# Varying a minibinder against TonB

The target is the energy transducer TonB from Niabella.

Target sequence: MSKKTPLCTSIFLLMSLLYYTNLTAQVSKADTTIFKADSTIYEKVDQKAAYRGSWLNHVQRNLNMRIPVNNGAPYGRYTVVIGFVINTDGSLTDFSKLTDMGYGMEEETIRVIKKSGRWIPALLNEKAVRSYRKQSLTFLINRM

Starting minibinder: MDIEIVIVPFQDDNNDLSFVLSVRSKDPKRRRKLRKLFVKEFKRVKKKYKKKEKDDDDDNDDDDEFFEDEDNFNQFIAELFKELFEEFLRELAE

A model of the two together, with the target as the first chain:
């Protein structure tokens, strides 16, 4: 039984391995490029992101207007501003409190925005893009 | 008198003014009266705002939200609460 591999067989196996590794590398580069997502957040767009229904009705149904009173807020005017991102799939992320009125108002406003579900994403050059949105609520608290 | 009022005003895309109202009172009769009075006075103040808009020149491109202007907001709210307070005092005098 021969223990030596013929030289032609060894060269053929080596050339096949080189071809296979080059093909694999080319496919890997293309797959990486295809899966790269645009993470840019746009402020200037052709069409702004939009809530899919009535924002007033959503707030009316979901806002606990007693939050600030139950937390001891004095009577007065409180304007709460929340920033967030609408992603290309309409999901909402990156919530930030742009005001600090306190008494739970920012937290409750964020909760209500999160409960709104998916939005229609912004369009730039006919493509869905990530966009930044500010949403405000003003609480007027009075006692008589 | 222990009445708590919370208002969250809105302006929709058609410039229609609306609100969400919470009234808390130990007396449900006063709560109902105040809700009715609020709706009445809100309609009256809102009509005043519509009349002002009707008299404006069409070359005015101020399409900004009414409640984003702090002076408009303060004036509207002050007028609303002034009228509510005066009417409430009249009803208590009975």
């Amino acid at each position: 039984m021969s223990k030596k591999t013929p030289l032609c067989t060894s060269i053929f196996l080596l050339m096949s391995l080189l071809y296979y590794t080059n093909l694999t590398a080319q496919v890997s580069k293309a797959d990486t490029t295809i899966f790269k997502a645009d993470s840019t957040i746009y402020e200037k767009v052709d069409q702004k992101a939009a809530y899919r229904g009535s924002w007033l009705n959503h707030v009316q149904r979901n806002l606990n207007m007693r939050i600030p009173v139950n937390n001891g807020a004095p009577y007065g005017r409180y304007t709460v501003v929340i920033g967030f991102v609408i992603n290309t799939d309409g999901s909402l992320t990156d919530f930030s409190k742009l005001t600090d009125m306190g008494y739970g108002m920012e937290e409750e406003t964020i909760r209500v925005i999160k409960k709104s579900g998916r939005w229609i994403p912004a369009l730039l050059n006919e493509k869905a893009v990530r966009s930044y949105r500010k949403q405000s609520l003003t609480f007027l608290i009075n006692r008589m | 008198m222990d009445i708590e009022i919370v208002i969250v005003p809105f302006q929709d895309d058609n410039n229609d003014l609306s609100f969400v109202l919470s009234v808390r009172s130990k007396d449900p009769k006063r709560r109902r009266k105040l809700r009715k009075l609020f709706v009445k006075e809100f309609k009256r103040v809102k009509k005043k705002y519509k009349k002002k808009e009707k008299d404006d020149d069409d070359d005015n491109d101020d399409d900004d939200e009414f409640f984003e202007d702090e002076d408009n907001f303060n004036q509207f709210i002050a007028e609303l609460f002034k009228e509510l307070f005066e009417e409430f005092l009249r009803e208590l005098a009975e």

All structures and binding effects described here are computed predictions; none has been measured.

## Step 1

With binder Ile5 to Gln, Phe19 to Val and Phe73 to Tyr, the modelled complex seems far more loosely bound than the starting design, which remains the reference. Ile5, on the first strand, pairs its backbone with target Asn142 and packs against Met144. Phe19 grazes target Leu56, and helical Phe73 lies against target Arg77 and Leu140. The variant cannot be placed reliably, so lost hydrophobic packing is only a guess.

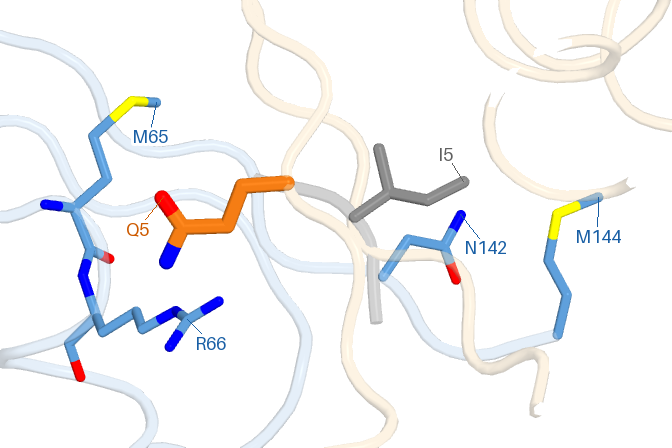
Ile5 to Gln, overlaid on the earlier pose near target Asn142 and Met144, with the old side chain gray, the new orange and target residues blue. Throughout, dashed lines are the polar contacts of just the one model drawn; the discussion ignores those that don't recur across predictions.

## Step 2

With Glu70 to Asp, the binder's predicted hold on the target is about the same. The shorter acid, on the second helix, gives up a salt bridge to target Arg77 and finds no lasting partner. That bridge appears dispensable, and the reference stands.

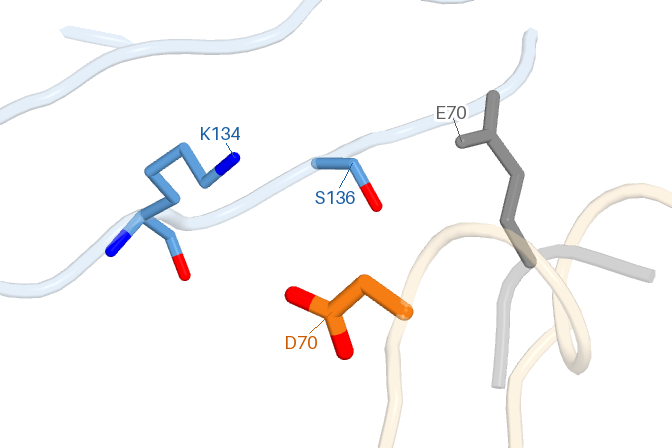
Glu70 to Asp near target Lys134 and Ser136, with the old binder overlaid on the new pose.

## Step 3

The Asn74 to Ser variant's computed affinity probably stays level with the reference. Serine drops the hydrogen bond from this helix position to target Arg77, while binder Met1 settles against target Met144. This polar link also seems to matter little, and the change is set aside.

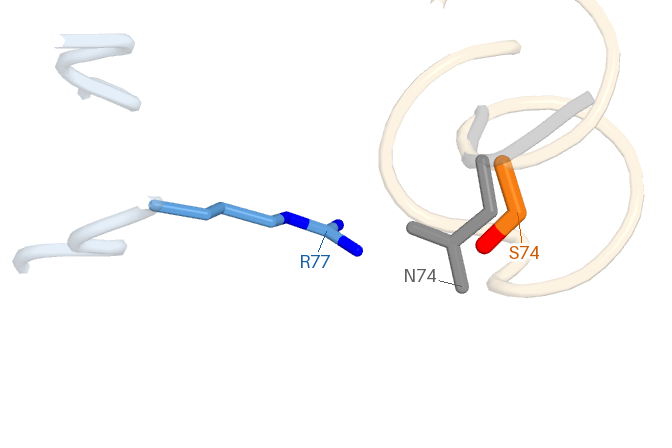
Asn74 to Ser beside target Arg77.

## Step 4

With Ser22 to Leu, the predicted complex seems more loosely bound. On the second strand, serine touches target Met65, while leucine also reaches Gln60 and Leu63. But the pose shifts, and binder Ile5, Val8 and Phe10 lose packing on target Met144, Met65 and Val59, respectively. The extra bulk may push the first strand out of its seat, and serine stays.

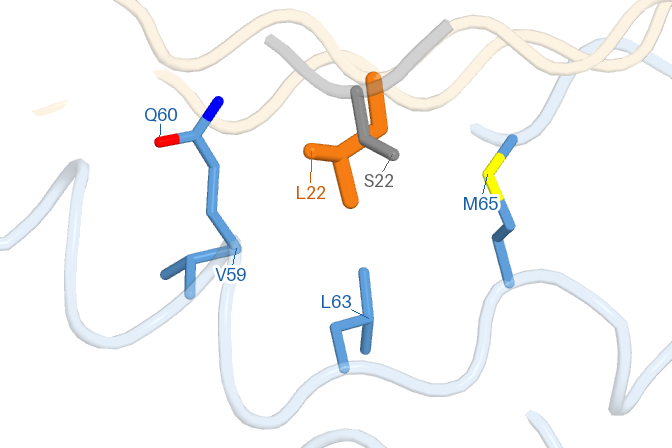
Ser22 to Leu near target Gln60, Leu63 and Met65, with the old binder overlaid on the new pose.

## Step 5

With Val6 to Ile, the modelled hold tightens, giving a new reference. This first-strand residue keeps target Met65 and Ile141 and now reaches Arg66, while binder Val8 picks up target Leu63. Isoleucine retains the beta branching that suits a strand, and its extra carbon plausibly fills the space better.

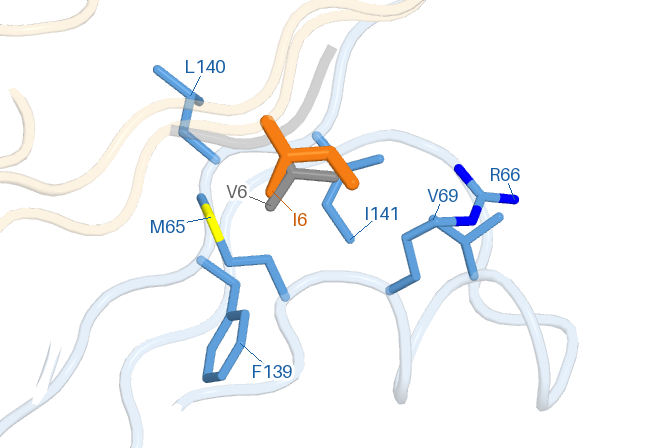
Val6 to Ile among target Met65, Arg66 and Ile141.

## Step 6

With Asp2 to Ala, Val8 to Tyr and Phe85 to Asp, predicted affinity probably sinks far below the reference, and no trustworthy pose emerges. In the reference, which we keep, Asp2 forms a salt bridge with target Arg143, Val8 nestles among target Leu63, Met65, Leu137 and Phe139, and Phe85 covers target Asn142 and Met144. Crowding at position 8 and charge at 85 are both plausible causes.

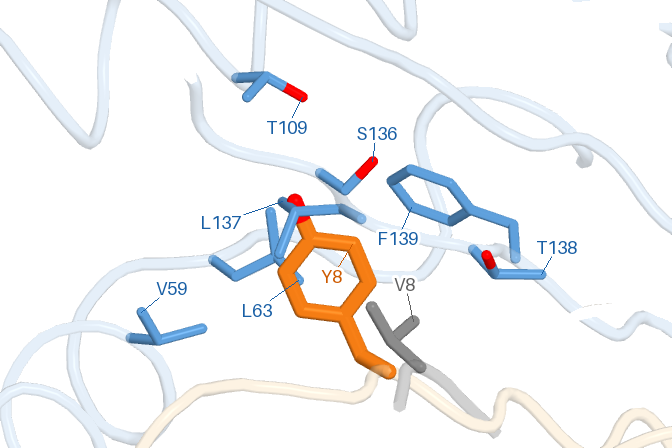
Val8 to Tyr, overlaid on the earlier pose near target Leu63, Leu137 and Phe139.

## Step 7

With Pro9 to Val, Asp13 to Phe and Val20 to Leu, the modelled complex seems more tightly bound, and all three enter the reference. The loop aspartate hardly meets the target, whereas phenylalanine lies against target Trp55, Phe84, Trp119, Arg133 and Gln135. Nearby, binder Asp12 gains target Trp55, and binder Gln11 a backbone hydrogen bond to target Gln135.

Val9 preserves the backbone pairing with target Thr138, and Leu20 still touches target Val59, Gln60 and Met65. Covering the aromatic patch is an attractive explanation, but the contributions cannot be separated.

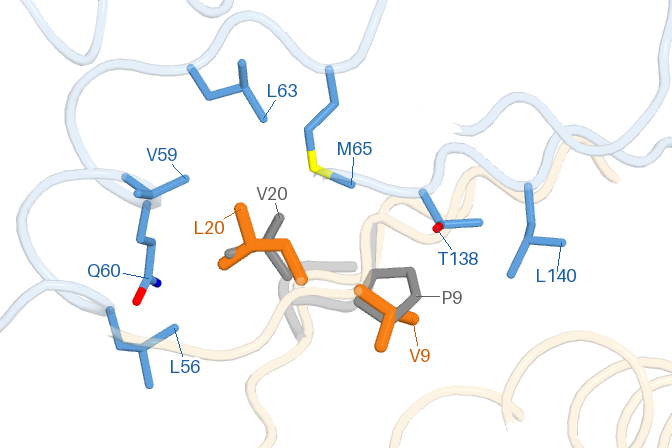
Val20 to Leu and Pro9 to Val, with target Val59, Gln60, Met65 and Thr138.

## Step 8

With Glu4 to Gln, the predicted hold is essentially unchanged. The salt bridge this first-strand residue now makes with target Arg66 becomes a hydrogen bond, and binder Glu68 gains a bridge to target Arg133. A neutral polar partner apparently suffices, though the reference keeps glutamate.

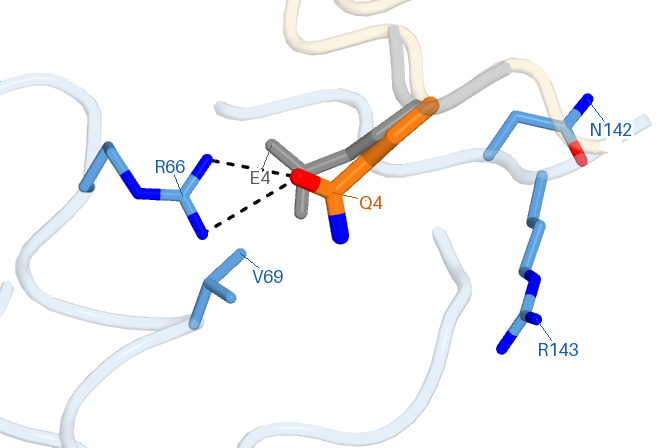
Glu4 to Gln near target Arg66 and Arg143.

## Step 9

The Ile77 to Val variant's computed affinity probably stays level with the reference. Isoleucine on the second helix only brushes target Thr138, while valine rests against it. Either branched hydrophobe seems adequate, and isoleucine stays.

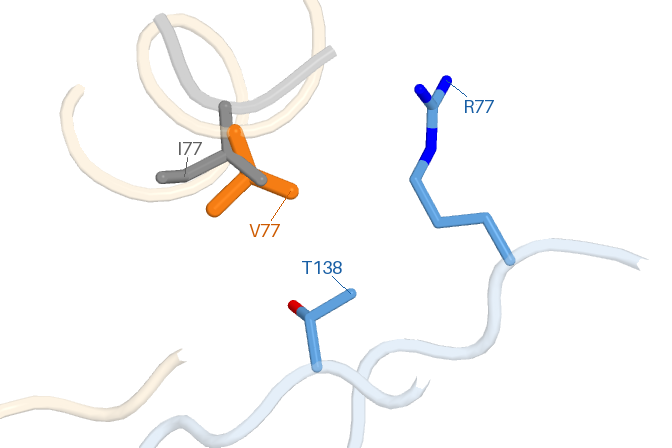
Binder Ile77 to Val beside target Arg77 and Thr138.

## Step 10

With Glu4 to Trp, the predicted complex seems more loosely bound, so the reference stands. The indole finds target Val69, Tyr75 and Arg143, but the bridge to target Arg66 disappears, as does binder Arg24's packing on that arginine. Since glutamine is tolerated, a polar link to Arg66 may be worth more than the added surface.

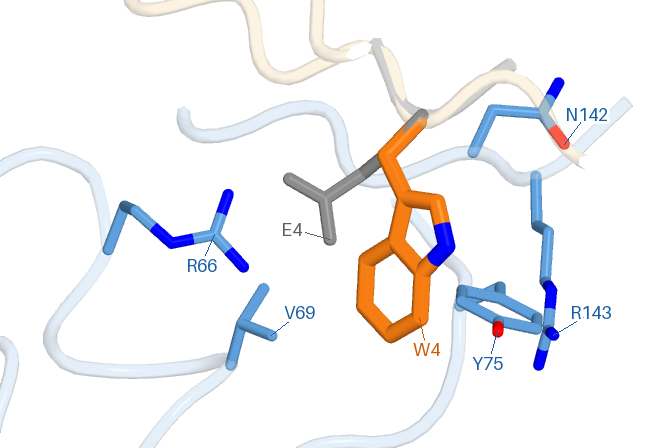
Glu4 to Trp among target Arg66, Val69, Tyr75 and Arg143.

## Step 11

With Asn74 to Ser and Phe88 to Lys, the modelled hold tightens, and this becomes the reference. Position 74 skims target Arg77 before and after. Lysine abandons the phenylalanine's contact with target Met144, yet along the same helix Phe81 gains target Gly76 and Phe85 gains target Ile141, suggesting that the helix settles better. Ser74 alone was neutral in step 3, which points toward Lys88, albeit in a different background.

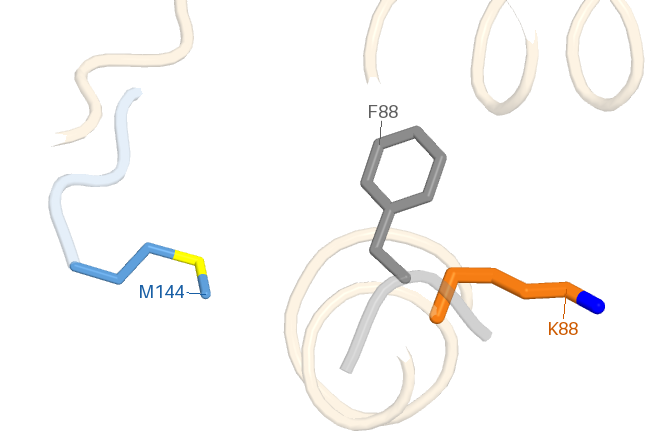
Phe88 to Lys near target Met144.

## Step 12

With Glu70 to Tyr, Ser74 to Arg and Ala93 to Tyr, computed affinity probably falls below the reference, which is retained. Tyr70 trades a salt bridge with target Lys134 for packing on Val81, Arg74 finds no stable partner, and Tyr93 leans on target Met144. The helix loses the Gly76 and Ile141 contacts it just gained, which may outweigh the new aromatic packing.

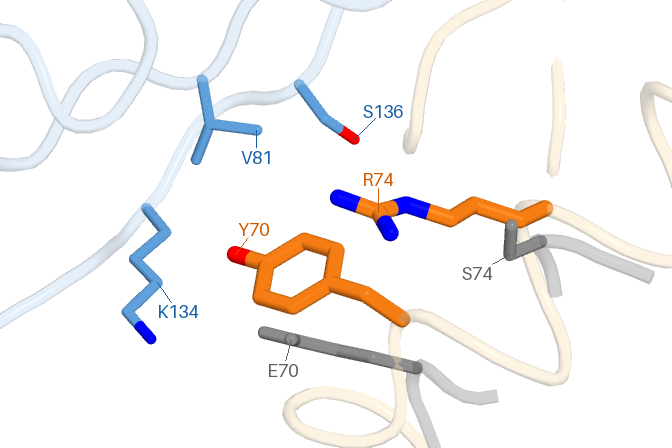
Glu70 to Tyr and Ser74 to Arg, with target Val81, Lys134 and Ser136.

## Step 13

With Met1 to Ser, the predicted complex seems more loosely bound, and methionine stays. Both residues make only glancing contact with the target's C-terminal end. Binder Asp12 loses target Trp55, but other contacts form, and the interface offers no clear explanation.

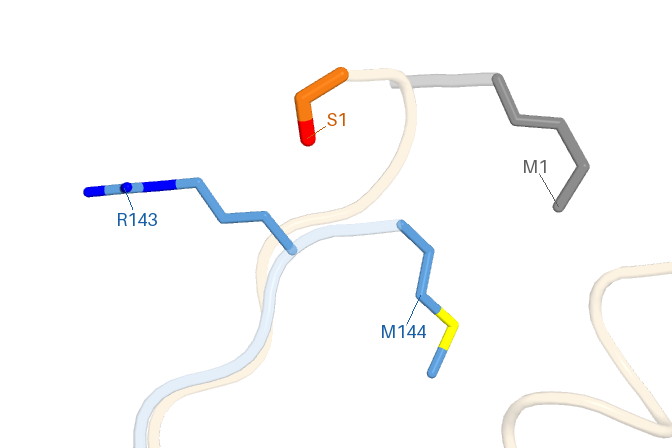
Met1 to Ser near target Arg143 and Met144, with the old binder overlaid on the new pose.

## Step 14

With Ser22 to Asn and Phe81 to Tyr, the modelled hold loosens, and neither is kept. Asn22 still touches target Met65. Tyr81 retains target Leu140 but lets go of Gly76 and Arg77, while binder Phe85 loses target Ile141. The added hydroxyl may fit poorly, though the asparagine could also contribute.

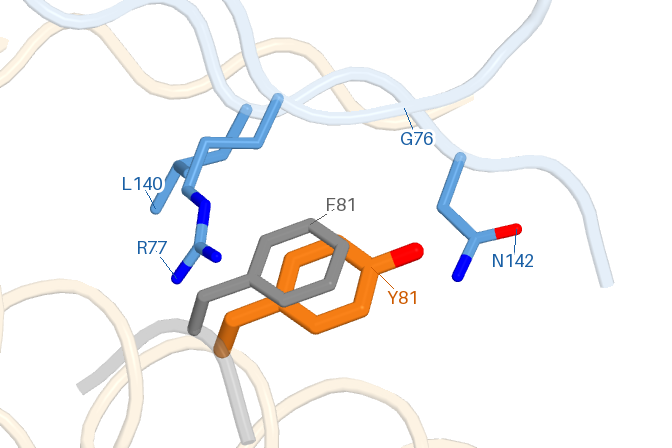
Phe81 to Tyr near target Gly76, Arg77 and Leu140.

## Step 15

The Phe85 to Ser variant's predicted affinity probably sinks below the reference. Phenylalanine spans target Leu140, Ile141 and Asn142, whereas serine holds nothing consistently, and binder Phe81 loses target Gly76. This single change argues for a large hydrophobe here, consistent with the aspartate variant in step 6. Phe85 stays.

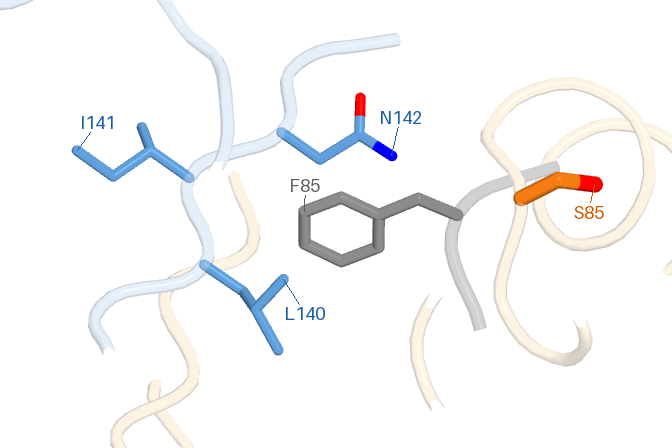
Phe85 to Ser facing target Leu140, Ile141 and Asn142.

## Step 16

With Val8 to Phe and Phe81 to Met, the computed complex seems far more loosely bound, so the reference stands. Phe8 reaches target Val59 but loses Met65, and Met81 keeps only target Leu140. Binder Phe85 also comes off target Leu140 and Ile141. As in step 6, a ring at position 8 may be too large, though neither step isolates it.

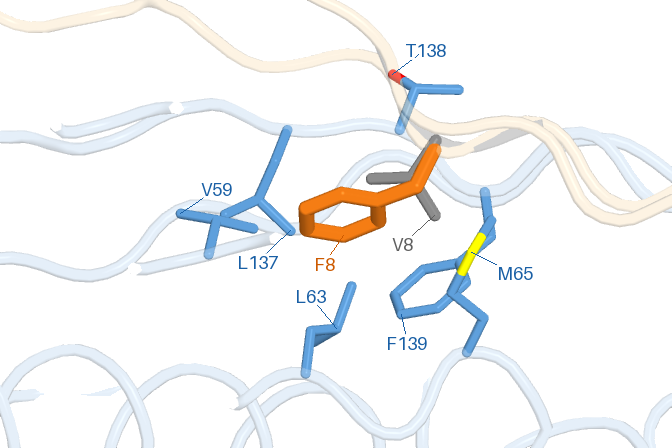
Val8 to Phe among target Val59, Leu63, Met65, Leu137 and Phe139.

## Step 17

With Val9 to Gln and Gln11 to His, the predicted hold loosens sharply, and both are discarded. Their backbone hydrogen bonds to target Thr138 and Gln135 survive. On the helix, however, binder Ile77 loses target Thr138, Phe81 loses target Gly76, and Glu70 switches from target Lys134 to Arg77. These strand side chains may help position the helix, but that hardly explains so large a drop.

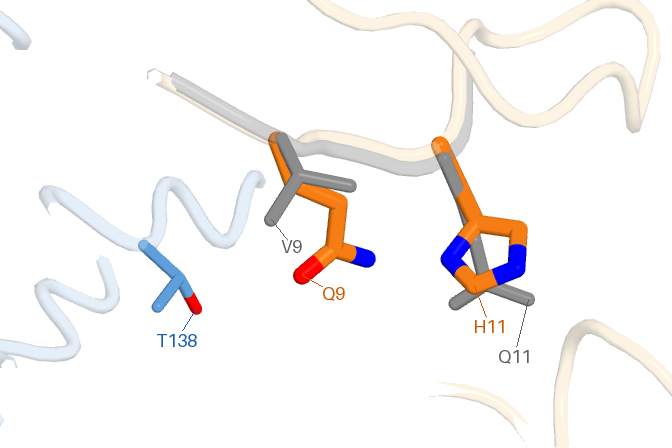
Val9 to Gln and Gln11 to His, with target Thr138.

## Step 18

With Phe13 to His, Ser22 to Asp and Leu89 to Phe, computed affinity probably stays level with the reference, which is retained. His13 keeps target Trp55, Trp119 and Arg133 but loses Phe84 and Gln135. Asp22 adds a salt bridge to target Arg66 while still touching Met65, and Phe89 extends from target Met144 to Asn142. Gains and losses may cancel.

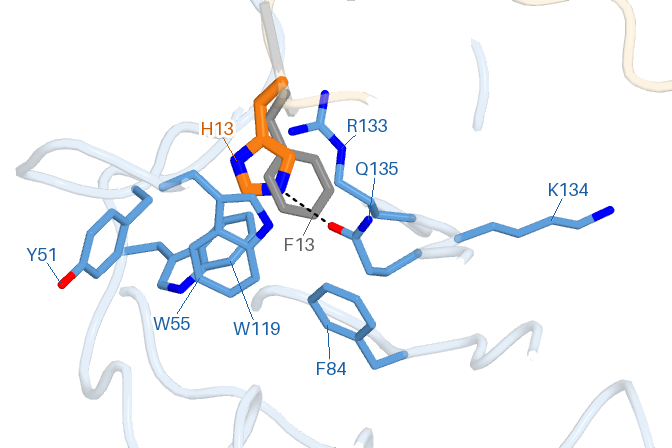
Phe13 to His near target Trp55, Phe84, Trp119, Arg133 and Gln135.

## Step 19

With Ile6 to Phe, Leu20 to Ile and Ser22 to Trp, the modelled complex seems more loosely bound, and the reference stands. Phe6 keeps target Val69 but loses Met65 and Arg66, while Ile20 matches leucine's contacts. Trp22 spreads from target Met65 onto Arg66, which parts from binder Glu4 and Arg24. The two rings plausibly crowd this region.

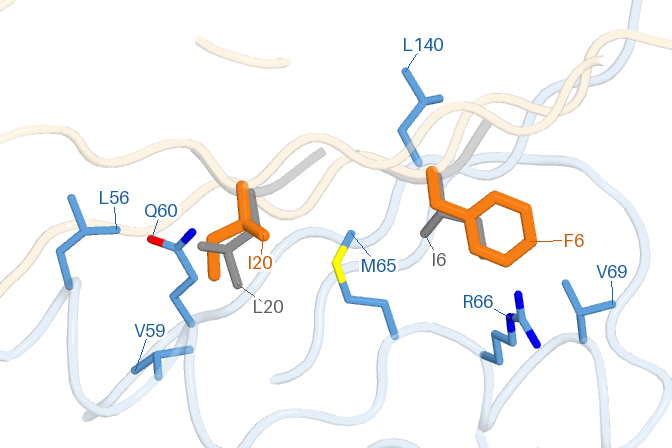
Leu20 to Ile and Ile6 to Phe, with target Val59, Gln60, Met65, Arg66 and Val69.

## What TonB wants from a binder

The best design comes from step 11 and carries Ile6, Val9, Phe13, Leu20, Ser74 and Lys88. It has a confidently modelled interface and is predicted to bind far better than the start.

Final minibinder: MDIEIIIVVFQDFNNDLSFLLSVRSKDPKRRRKLRKLFVKEFKRVKKKYKKKEKDDDDDNDDDDEFFEDEDNFSQFIAELFKELFEEKLRELAE

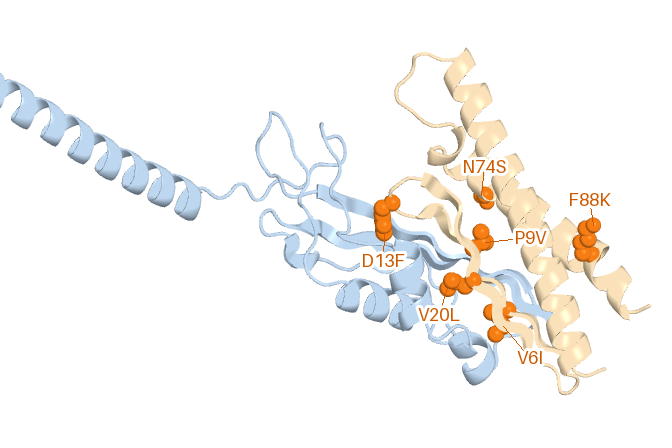
The final complex, with the target pale blue, the binder pale orange and side chains that differ from the start as orange spheres.

The predictions favor a binder strand whose residues 3, 5, 7 and 9 pair backbones with target Met144, Asn142, Leu140 and Thr138. Between them, branched aliphatic side chains, Ile6 and Val8, suit the surface around target Met65. Binder Phe10 and Leu20 pack beside target Val59, and a ring at binder position 13 covers target Trp55 and Trp119.

On the helix, the models favor phenylalanine at binder positions 81 and 85, around target Leu140, while 88 need not touch the target. Binder position 4 prefers a polar partner for target Arg66, and 22 appears best kept small. The helix's polar links to target Arg77 seem optional.

The predictions disfavor bulky hydrophobes at binder positions 4 and 22 and a small polar residue at 85. Rings at 6 or 8 and glutamine at 5 or 9 also look risky, though they appear only alongside other changes. Added contacts often fail to help when the strand or helix loses its existing packing.